Substitutions in a nanobody directed at a cyanobacterial PIN domain protein

The target is a PIN domain-containing protein from Cyanophyceae: MIKAIIADTIPLYALVDSSDQYYGKARSELLKIQQLKIQVIIPYPIALECYSLVLYRLGNQNAHRFAQQIKDSAQLIQPTNEDYHLAWQKIKQYSDQKITLFDAVTATISQRLNYPVWTYDYHFDLMSIPIWRDS

The starting binder is a 120-residue nanobody (VHH): QVQLVETGGGLVQAGGSLRLSCAASGNTFSDYDMGWFRQAPGKQRELVAAINIHEDTFYADSVKGRFTISRDNTKGSVYLQMNSLKPEDTAVYYCAAYELNLLKPQVHYWGRGTQVTVSS

The two are predicted to dock like this:
């Protein structure tokens, strides 16, 4: 039924940090995603953001392991120039919210590809972006 | 390096219970996430329940509320308590040691399997 999801940093980071409040939830959800054969698509800005967080919080060894898993993945995509243009428009549209450009470009890609976002961030609900949830 | 042996399978009437055990050998049991998979005749092998090294658990929708996975790292064992069994639960159940990976499922070791048959 659902063929792919667009991953946000929150669940991706939680997969590698055992002290993260979402560690168990993210790992359980990835098992379900794999059971359902859902493709995980990772926008490059999200991969870069998550790598930076892993590097600063968990150190070089963990960051390099994360990077290797991402580098070997066929699911990485680059946003288009139009994706970034529309992401800036989202920032302006929701100027009273703390929405990052990472969130905005992820939302734009979700709308363009018509796949839900894998996230625990309520800002995607505010932007009316479908969120994939294990139910 | 790790050998997995399942026990506890058998024939049970619908509504009954079984407890599967998986004994792991080798010096790295505590390094792996563990899972129970099942394969019914003519079907693909499917994940039933999983438990990571921190004891967080996952259950397939078809078994939530009826099955409970647990592990004992001291004994090197993983268990599946199966309650309220249905004929649809009939399958060969396999213990597995795996590593979670975004690229693809990474089952490193499979057990030999144990048959569970649920009669109506």
């Amino acid at each position: 039924m659902i063929k792919a999801i667009i991953a946000d940093t929150i669940p991706l980071y939680a997969l590698v940090d055992s002290s993260d409040q979402y560690y168990g939830k993210a790992r359980s959800e990835l098992l379900k995603i794999q059971q359902l054969k859902i493709q995980v698509i990772i926008p490059y800005p999200i991969a870069l953001e998550c790598y930076s967080l892993v590097l600063y919080r968990l150190g070089n060894q963990n960051a390099h392991r994360f990077a290797q898993q991402i580098k070997d993945s066929a699911q990485l995509i680059q946003p288009t120039n139009e994706d970034y243009h529309l992401a800036w428009q989202k920032i302006k549209q929701y100027s009273d919210q703390k929405i990052t450009l990472f969130d905005a470009v992820t939302a734009t890609i979700s709308q363009r590809l018509n796949y839900p976002v894998w996230t625990y961030d309520y800002h995607f609900d505010l932007m009316s972006i479908p969120i994939w949830r294990d139910s | 390096q790790v050998q997995l042996v399942e026990t506890g399978g058998g024939l049970v009437q619908a509504g009954g219970s079984l407890r599967l055990s998986c004994a792991a050998s080798g010096n790295t049991f505590s390094d792996y996430d563990m899972g129970w998979f099942r394969q019914a005749p003519g079907k693909q092998r499917e994940l039933v329940a999983a438990i990571n090294i921190h004891e967080d658990t996952f259950y397939a929708d078809s078994v939530k509320g009826r099955f409970t996975i647990s592990r004992d790292n001291t004994k090197g064992s993983v268990y599946l308590q199966m309650n309220s069994l249905k004929p649809e639960d009939t399958a060969v159940y396999y213990c597995a040691a795996y590593e979670l990976n975004l690229l693809k499922p990474q089952v490193h070791y499979w057990g030999r399997g144990t048959q569970v048959t649920v009669s109506s």

Residues are numbered sequentially along each chain, not by an antibody scheme. All structures and binding effects here are computed estimates, untested by experiment.

The site is largely helical. It centers on the target's Tyr23 to Gln35, where Leu30 and Leu31 lie among polar and charged residues, and extends to Gln69, Ile70 and Ser73. Initially, the binder's Asp33 and Asp61 form salt bridges with target Arg27 and Lys32. CDR2 lies along the helix, while CDR3 reaches across the leucines toward Ser73.

The first variant combines p.Asp33Leu in CDR1 with p.Asn52Ser in CDR2, and its predicted engagement of the target wanes. No reliable pose emerges. The binder's Asn52 only grazes the target, whereas leucine cannot replace Asp33 in the salt bridge to target Arg27. The lost charge is the likelier cause, though neither change is isolated.

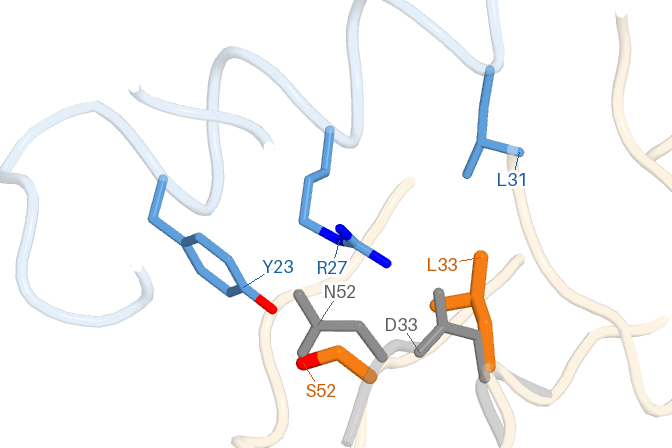
Substitutions p.Asp33Leu and p.Asn52Ser, overlaid on the earlier pose near target Tyr23, Arg27 and Leu31, with old side chains gray, new ones orange and target residues blue. Only one of the repeated predictions is pictured each time, with dashes for its possible hydrogen bonds; the discussion ignores those that don't recur across predictions.

Following p.Asn101Ile and p.Leu102Gly in CDR3, modeled binding is enhanced. Asn101's hydrogen bond to target Gln34 gives way to Ile101 packing on target Gln69. Leu102's contacts with target Leu12, Leu30 and Ile70 disappear, and the Gly102 backbone bonds to Gln69. Binder Leu103 gains target Leu30 and Ala74, and Lys104 gains Ser73, although Leu100 leaves Leu31. The loop appears to resettle, with Leu103 taking over the hydrophobic role. Both substitutions are carried forward.

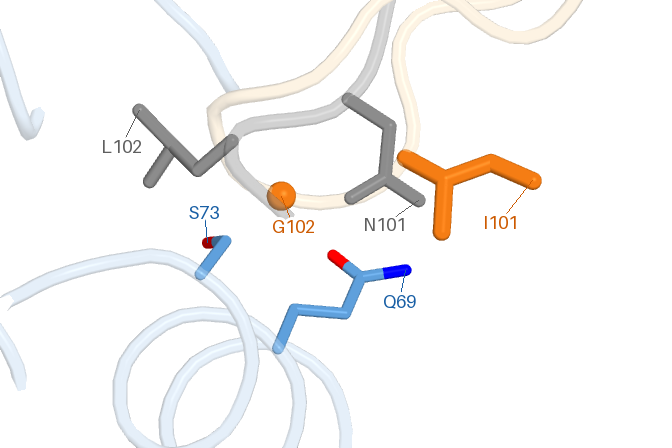
Substitutions p.Asn101Ile and p.Leu102Gly near target Gln69 and Ser73, with the old binder overlaid on the new pose.

The binder with p.Phe58Tyr in CDR2 should bind less avidly than the best design so far. The ring stays on target Lys32 but trades Leu31 for Ser28, and the tyrosine hydrogen-bonds to Gln35. Backbone bonds from binder Thr57 to target Ser28 and from Gly102 to Gln69 are lost. In this setting, the new bond apparently fails to repay those losses.

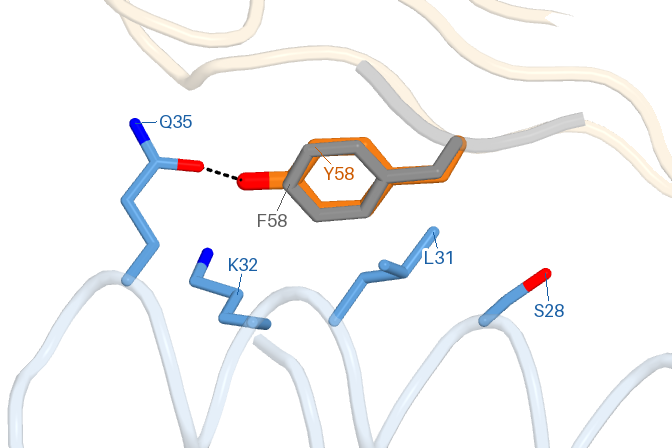
Substitution p.Phe58Tyr with target Ser28, Leu31, Lys32 and Gln35.

Upon p.Tyr98Lys in CDR3, the complex is predicted to form far less readily. Tyrosine covers target Leu31, while the lysine variant finds no dependable pose. A flexible, charged chain is probably a poor cover for a hydrophobic residue.

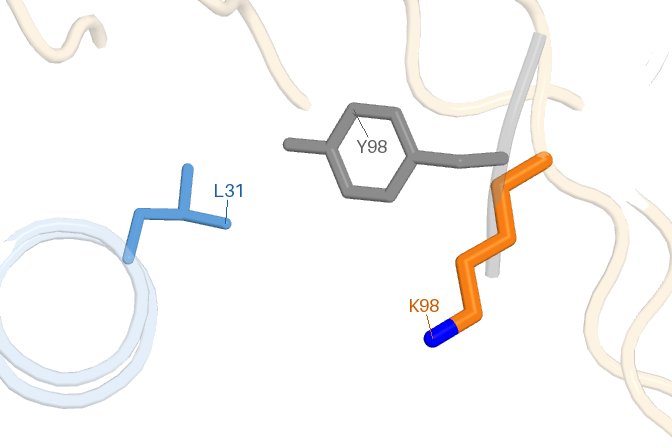
Substitution p.Tyr98Lys, overlaid on the earlier pose beside target Leu31.

With p.Asp56Asn and p.Phe58Tyr together, computed engagement falls sharply, leaving no credible placement. The original residues rest on target Gly24 and on Leu31 and Lys32, respectively. Because the tyrosine alone costs less, removing Asp56's charge seems to add to the damage, although its packing contact does not show why.

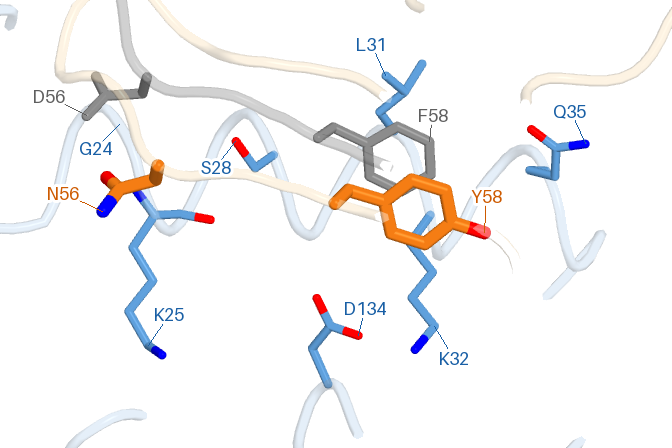
Substitutions p.Asp56Asn and p.Phe58Tyr near target Gly24, Lys25, Ser28, Leu31 and Lys32.

Following p.Ile101Pro, predicted binding is greatly reduced. Isoleucine packs on target Gln69, but with proline the pose is uncertain. Proline restricts the backbone and lacks an amide hydrogen, so it may prevent the loop shape that presents neighboring Gly102 to Gln69.

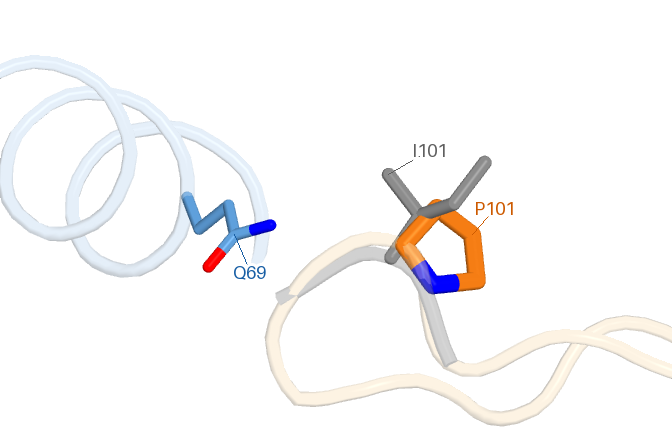
Substitution p.Ile101Pro beside target Gln69.

The p.Asn52Tyr variant should bind far less avidly than the best design so far. Asparagine only brushes target Tyr23, Gly24 and Arg27, and no convincing complex is obtained with tyrosine. The gap may be too narrow for a ring.

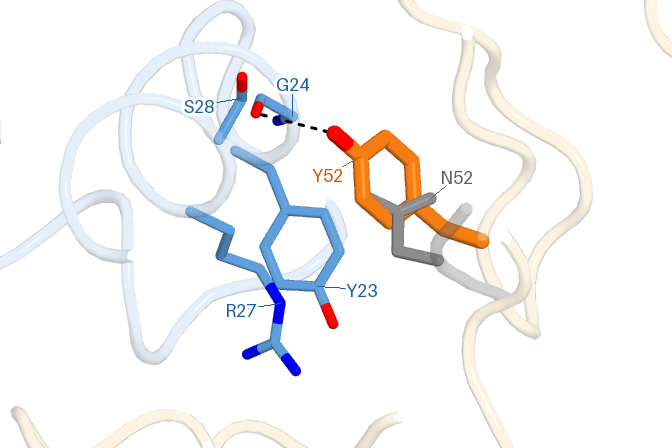
Substitution p.Asn52Tyr near target Tyr23, Gly24, Arg27 and Ser28.

Upon p.His54Lys in CDR2 and p.Ile101Gly in CDR3, the complex is expected to form about as readily. Histidine packs on target Ser18 and Tyr23; lysine bonds to the Ser18 backbone and packs on Tyr23 and Gly24. Gly101 nearly loses touch with target Gln69, and binder Asn52 replaces Thr57 in bonding to target Ser28. Either both changes are tolerated or their effects cancel, and neither is kept.

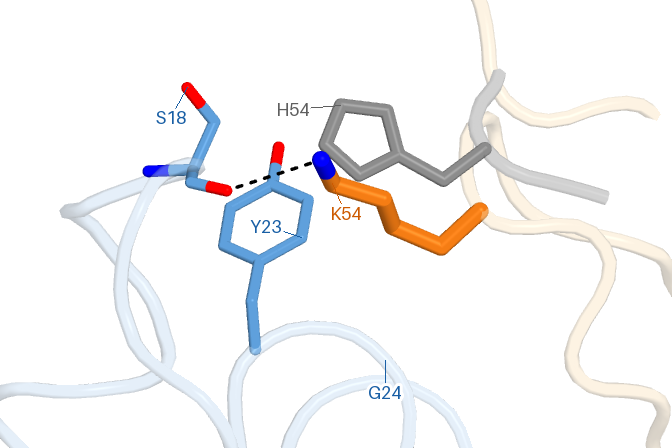
Substitution p.His54Lys with target Ser18, Tyr23 and Gly24.

Modeled engagement by the variant with p.Asp33Leu and p.Leu100Val drops steeply, and its pose is unresolved. Asp33 and Leu100 both contact target Arg27, with Leu100 also reaching Leu30. The pair removes a charge and shortens a hydrophobic side chain, probably depriving Arg27 of both kinds of support, but their separate costs are unknown.

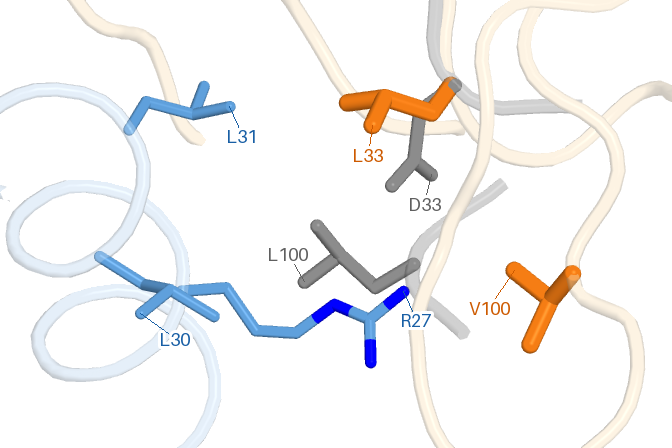
Substitutions p.Asp33Leu and p.Leu100Val, overlaid on the earlier pose near target Arg27, Leu30 and Leu31.

Following p.Thr57Tyr in CDR2, computed binding is reduced, with no trustworthy pose. Thr57 bonds to target Ser28 through its backbone, which tyrosine could also do, so the contacts leave this result unexplained.

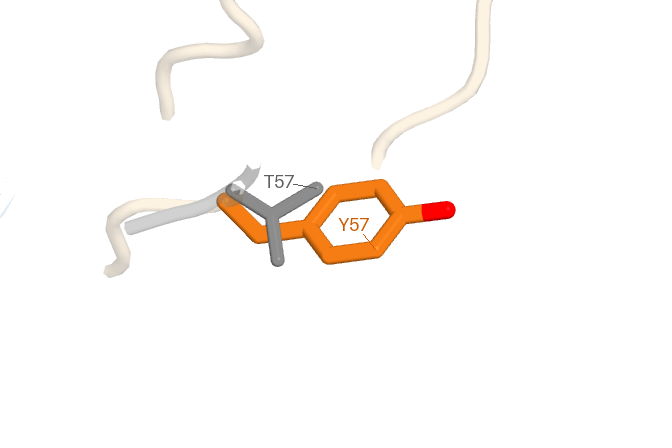
Substitution p.Thr57Tyr, with no target residue near enough to draw.

The binder with p.His54Leu and p.Phe58Tyr should bind much less avidly than the best design so far. It cannot be placed with confidence. The loss exceeds that from the tyrosine alone, suggesting that leucine is a poor replacement for polar histidine beside target Ser18 and Tyr23.

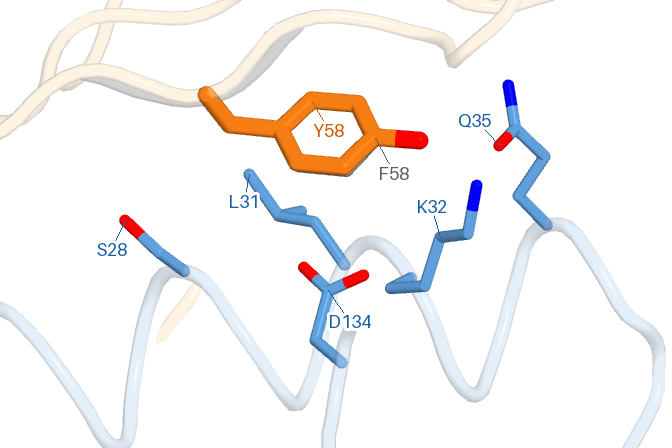
Substitution p.Phe58Tyr, overlaid on the earlier pose near target Ser28, Leu31, Lys32 and Gln35.

Upon p.Pro105Leu in CDR3, the complex is predicted to form far more readily. Proline packs on target Leu31 and Gln34. Leucine keeps the Leu31 contact and makes a backbone hydrogen bond to Gln34. Replacing proline frees an amide hydrogen and relaxes the loop, which plausibly accounts for the gain, despite loss of the bond between binder Thr57 and target Ser28. Leu105 is carried forward.

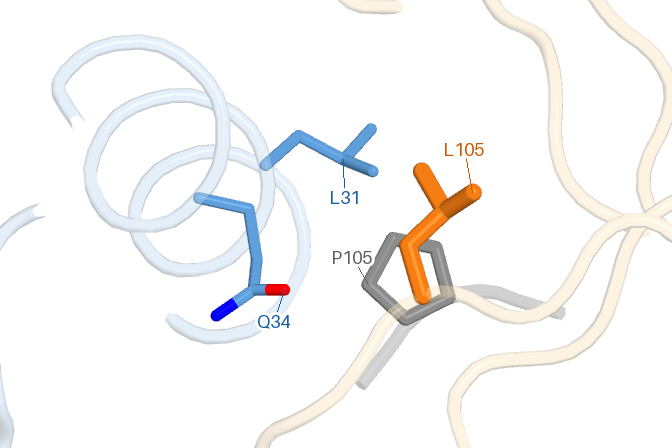
Substitution p.Pro105Leu with target Leu31 and Gln34.

Predicted engagement by the p.Gly102Ala variant wanes markedly. Alanine merely packs on target Gln69, where glycine makes a backbone bond. Binder Leu47 and Leu103 also lose backbone bonds to target Gln35 and Ser73, and Tyr98 leaves Leu31. Such widespread losses from one methyl group suggest that this loop arrangement needs glycine's small size or backbone freedom.

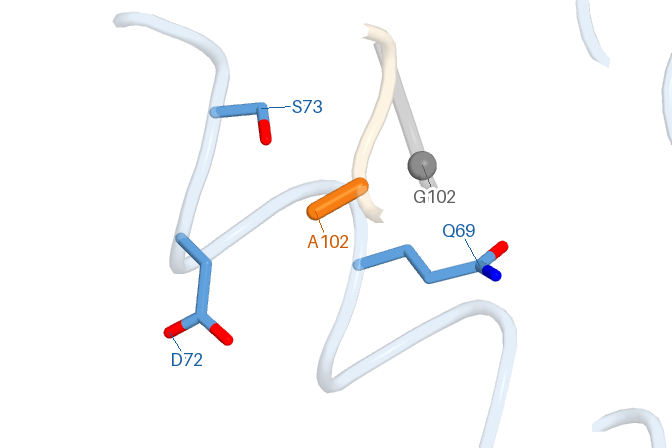
Substitution p.Gly102Ala near target Gln69, Asp72 and Ser73.

Following p.Phe58Tyr, now in the design containing Leu105, modeled binding is enhanced. This time the ring retains both target Leu31 and Lys32. The only new contact puts binder Lys64 near target Lys32, a pairing of like charges that does not explain the gain. The reversal may arise because Leu105 steadies the interface and the Thr57 bond is no longer there to lose. Tyr58 is carried forward.

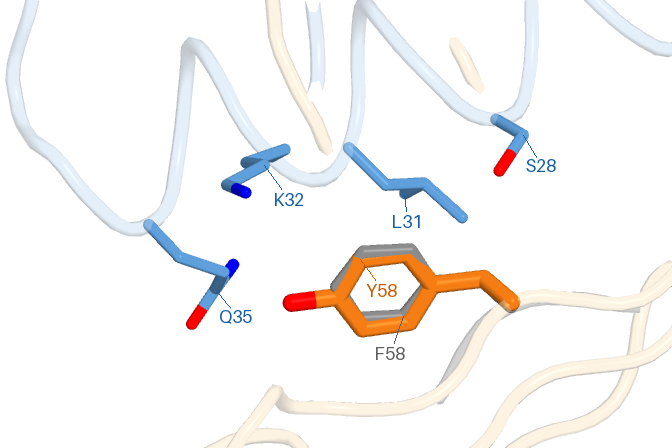
Substitution p.Phe58Tyr in the Leu105 design, with target Ser28, Leu31, Lys32 and Gln35.

The binder with p.His54Asp and p.Asp56Ser should bind less avidly than the best design so far. Asp54 keeps target Tyr23 but loses Ser18, Ser56 still rests on Gly24, and binder Leu100 loses a contact it had regained with target Leu31. Shorter side chains and a displaced negative charge may both contribute.

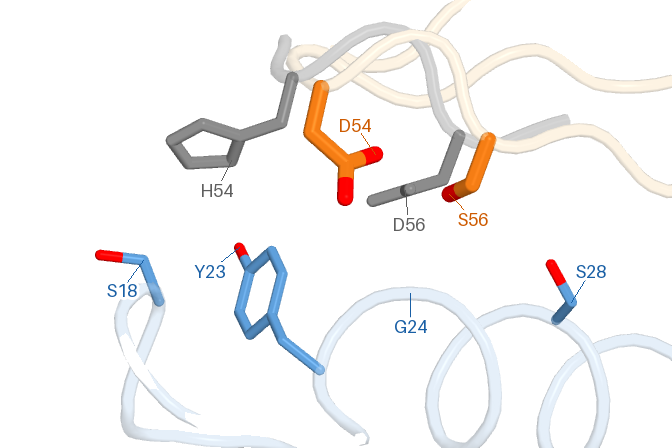
Substitutions p.His54Asp and p.Asp56Ser near target Ser18, Tyr23, Gly24 and Ser28.

Upon p.Asp56Phe, the complex is expected to form much less readily. The ring adds target Lys25 to the existing Gly24 contact, and binder Asn52, Ile53 and His54 gain contacts with target Gly24 or Tyr23. However, Leu100 leaves target Leu31. Added contacts evidently need not help: the ring may shift the binder, and it removes a negative charge from a basic neighborhood.

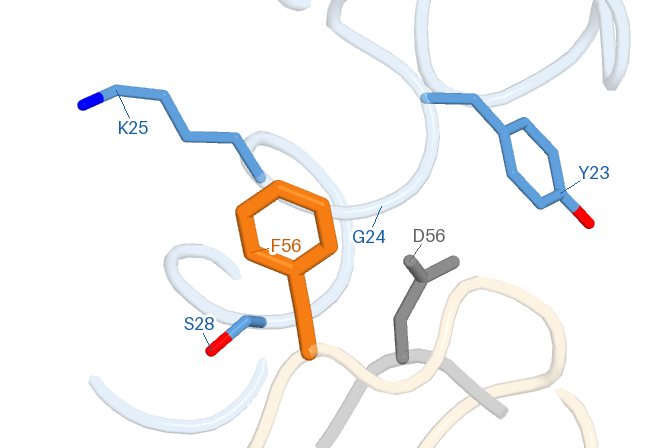
Substitution p.Asp56Phe near target Tyr23, Gly24, Lys25 and Ser28.

Computed engagement by the p.Lys104Arg variant persists essentially unchanged. Both long, positive side chains pack on target Ser73, and arginine finds no new partner. Lysine stays.

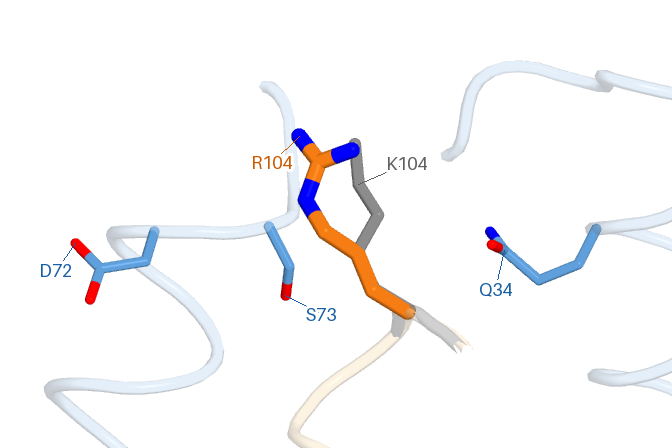
Substitution p.Lys104Arg near target Gln34, Asp72 and Ser73.

Following p.Tyr98Phe, predicted binding is about the same. Either ring covers target Leu31, so the hydroxyl appears dispensable. Together with the lysine result, this points to the hydrophobic ring as the useful feature. Tyrosine stays.

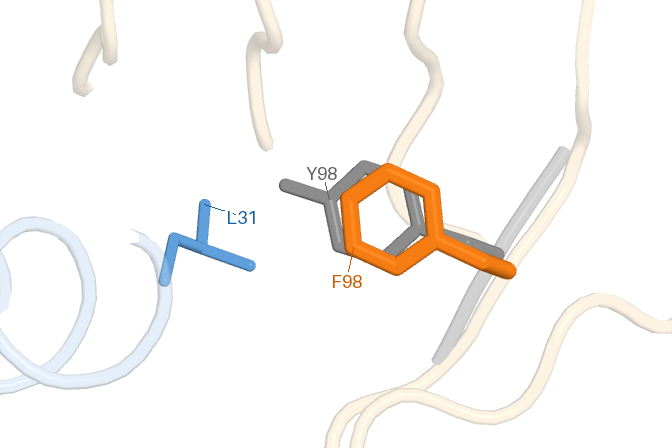
Substitution p.Tyr98Phe beside target Leu31.

The best design overall carries p.Phe58Tyr, p.Asn101Ile, p.Leu102Gly and p.Pro105Leu. It has a confidently modeled interface and is predicted to bind far better than the starting nanobody.

Its sequence is: QVQLVETGGGLVQAGGSLRLSCAASGNTFSDYDMGWFRQAPGKQRELVAAINIHEDTYYADSVKGRFTISRDNTKGSVYLQMNSLKPEDTAVYYCAAYELIGLKLQVHYWGRGTQVTVSS

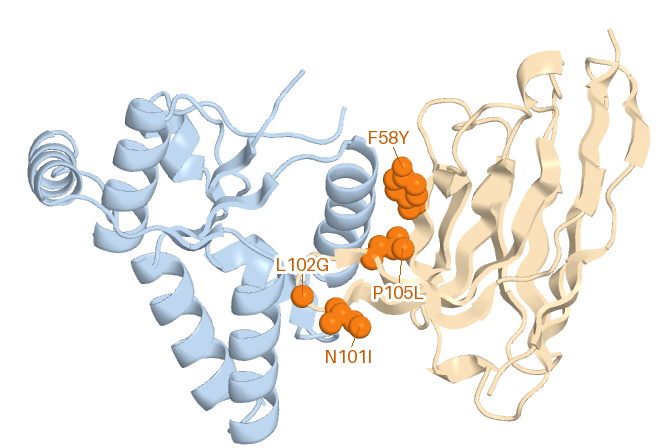
The final complex, with the target pale blue, the binder pale orange and side chains that differ from the start as orange spheres.

For this target, the predictions favor hydrophobic cover over Leu31, supplied by binder Leu47, Tyr58, Leu100, Leu105 and an aromatic ring at 98. Tyrosine at 58 is preferred to phenylalanine only once Leu105 is present. Binder Leu103 fills the patch formed by target Leu30, Val40, Ile70 and Ala74, while the backbone of Gly102, Leu103 and Leu105 bonds to target Gln69, Ser73 and Gln34. Position 104 accepts lysine or arginine.

Around this core, the models favor keeping binder Asp33 and Asp61 opposite target Arg27 and Lys32, Asp56 over Gly24, and histidine or perhaps lysine at 54, though much of this rests on paired changes and Asp61 is never varied. They disfavor proline at 101 or 105, even a methyl group at 102, lysine at 98, and aromatic bulk at 52, 56 or 57.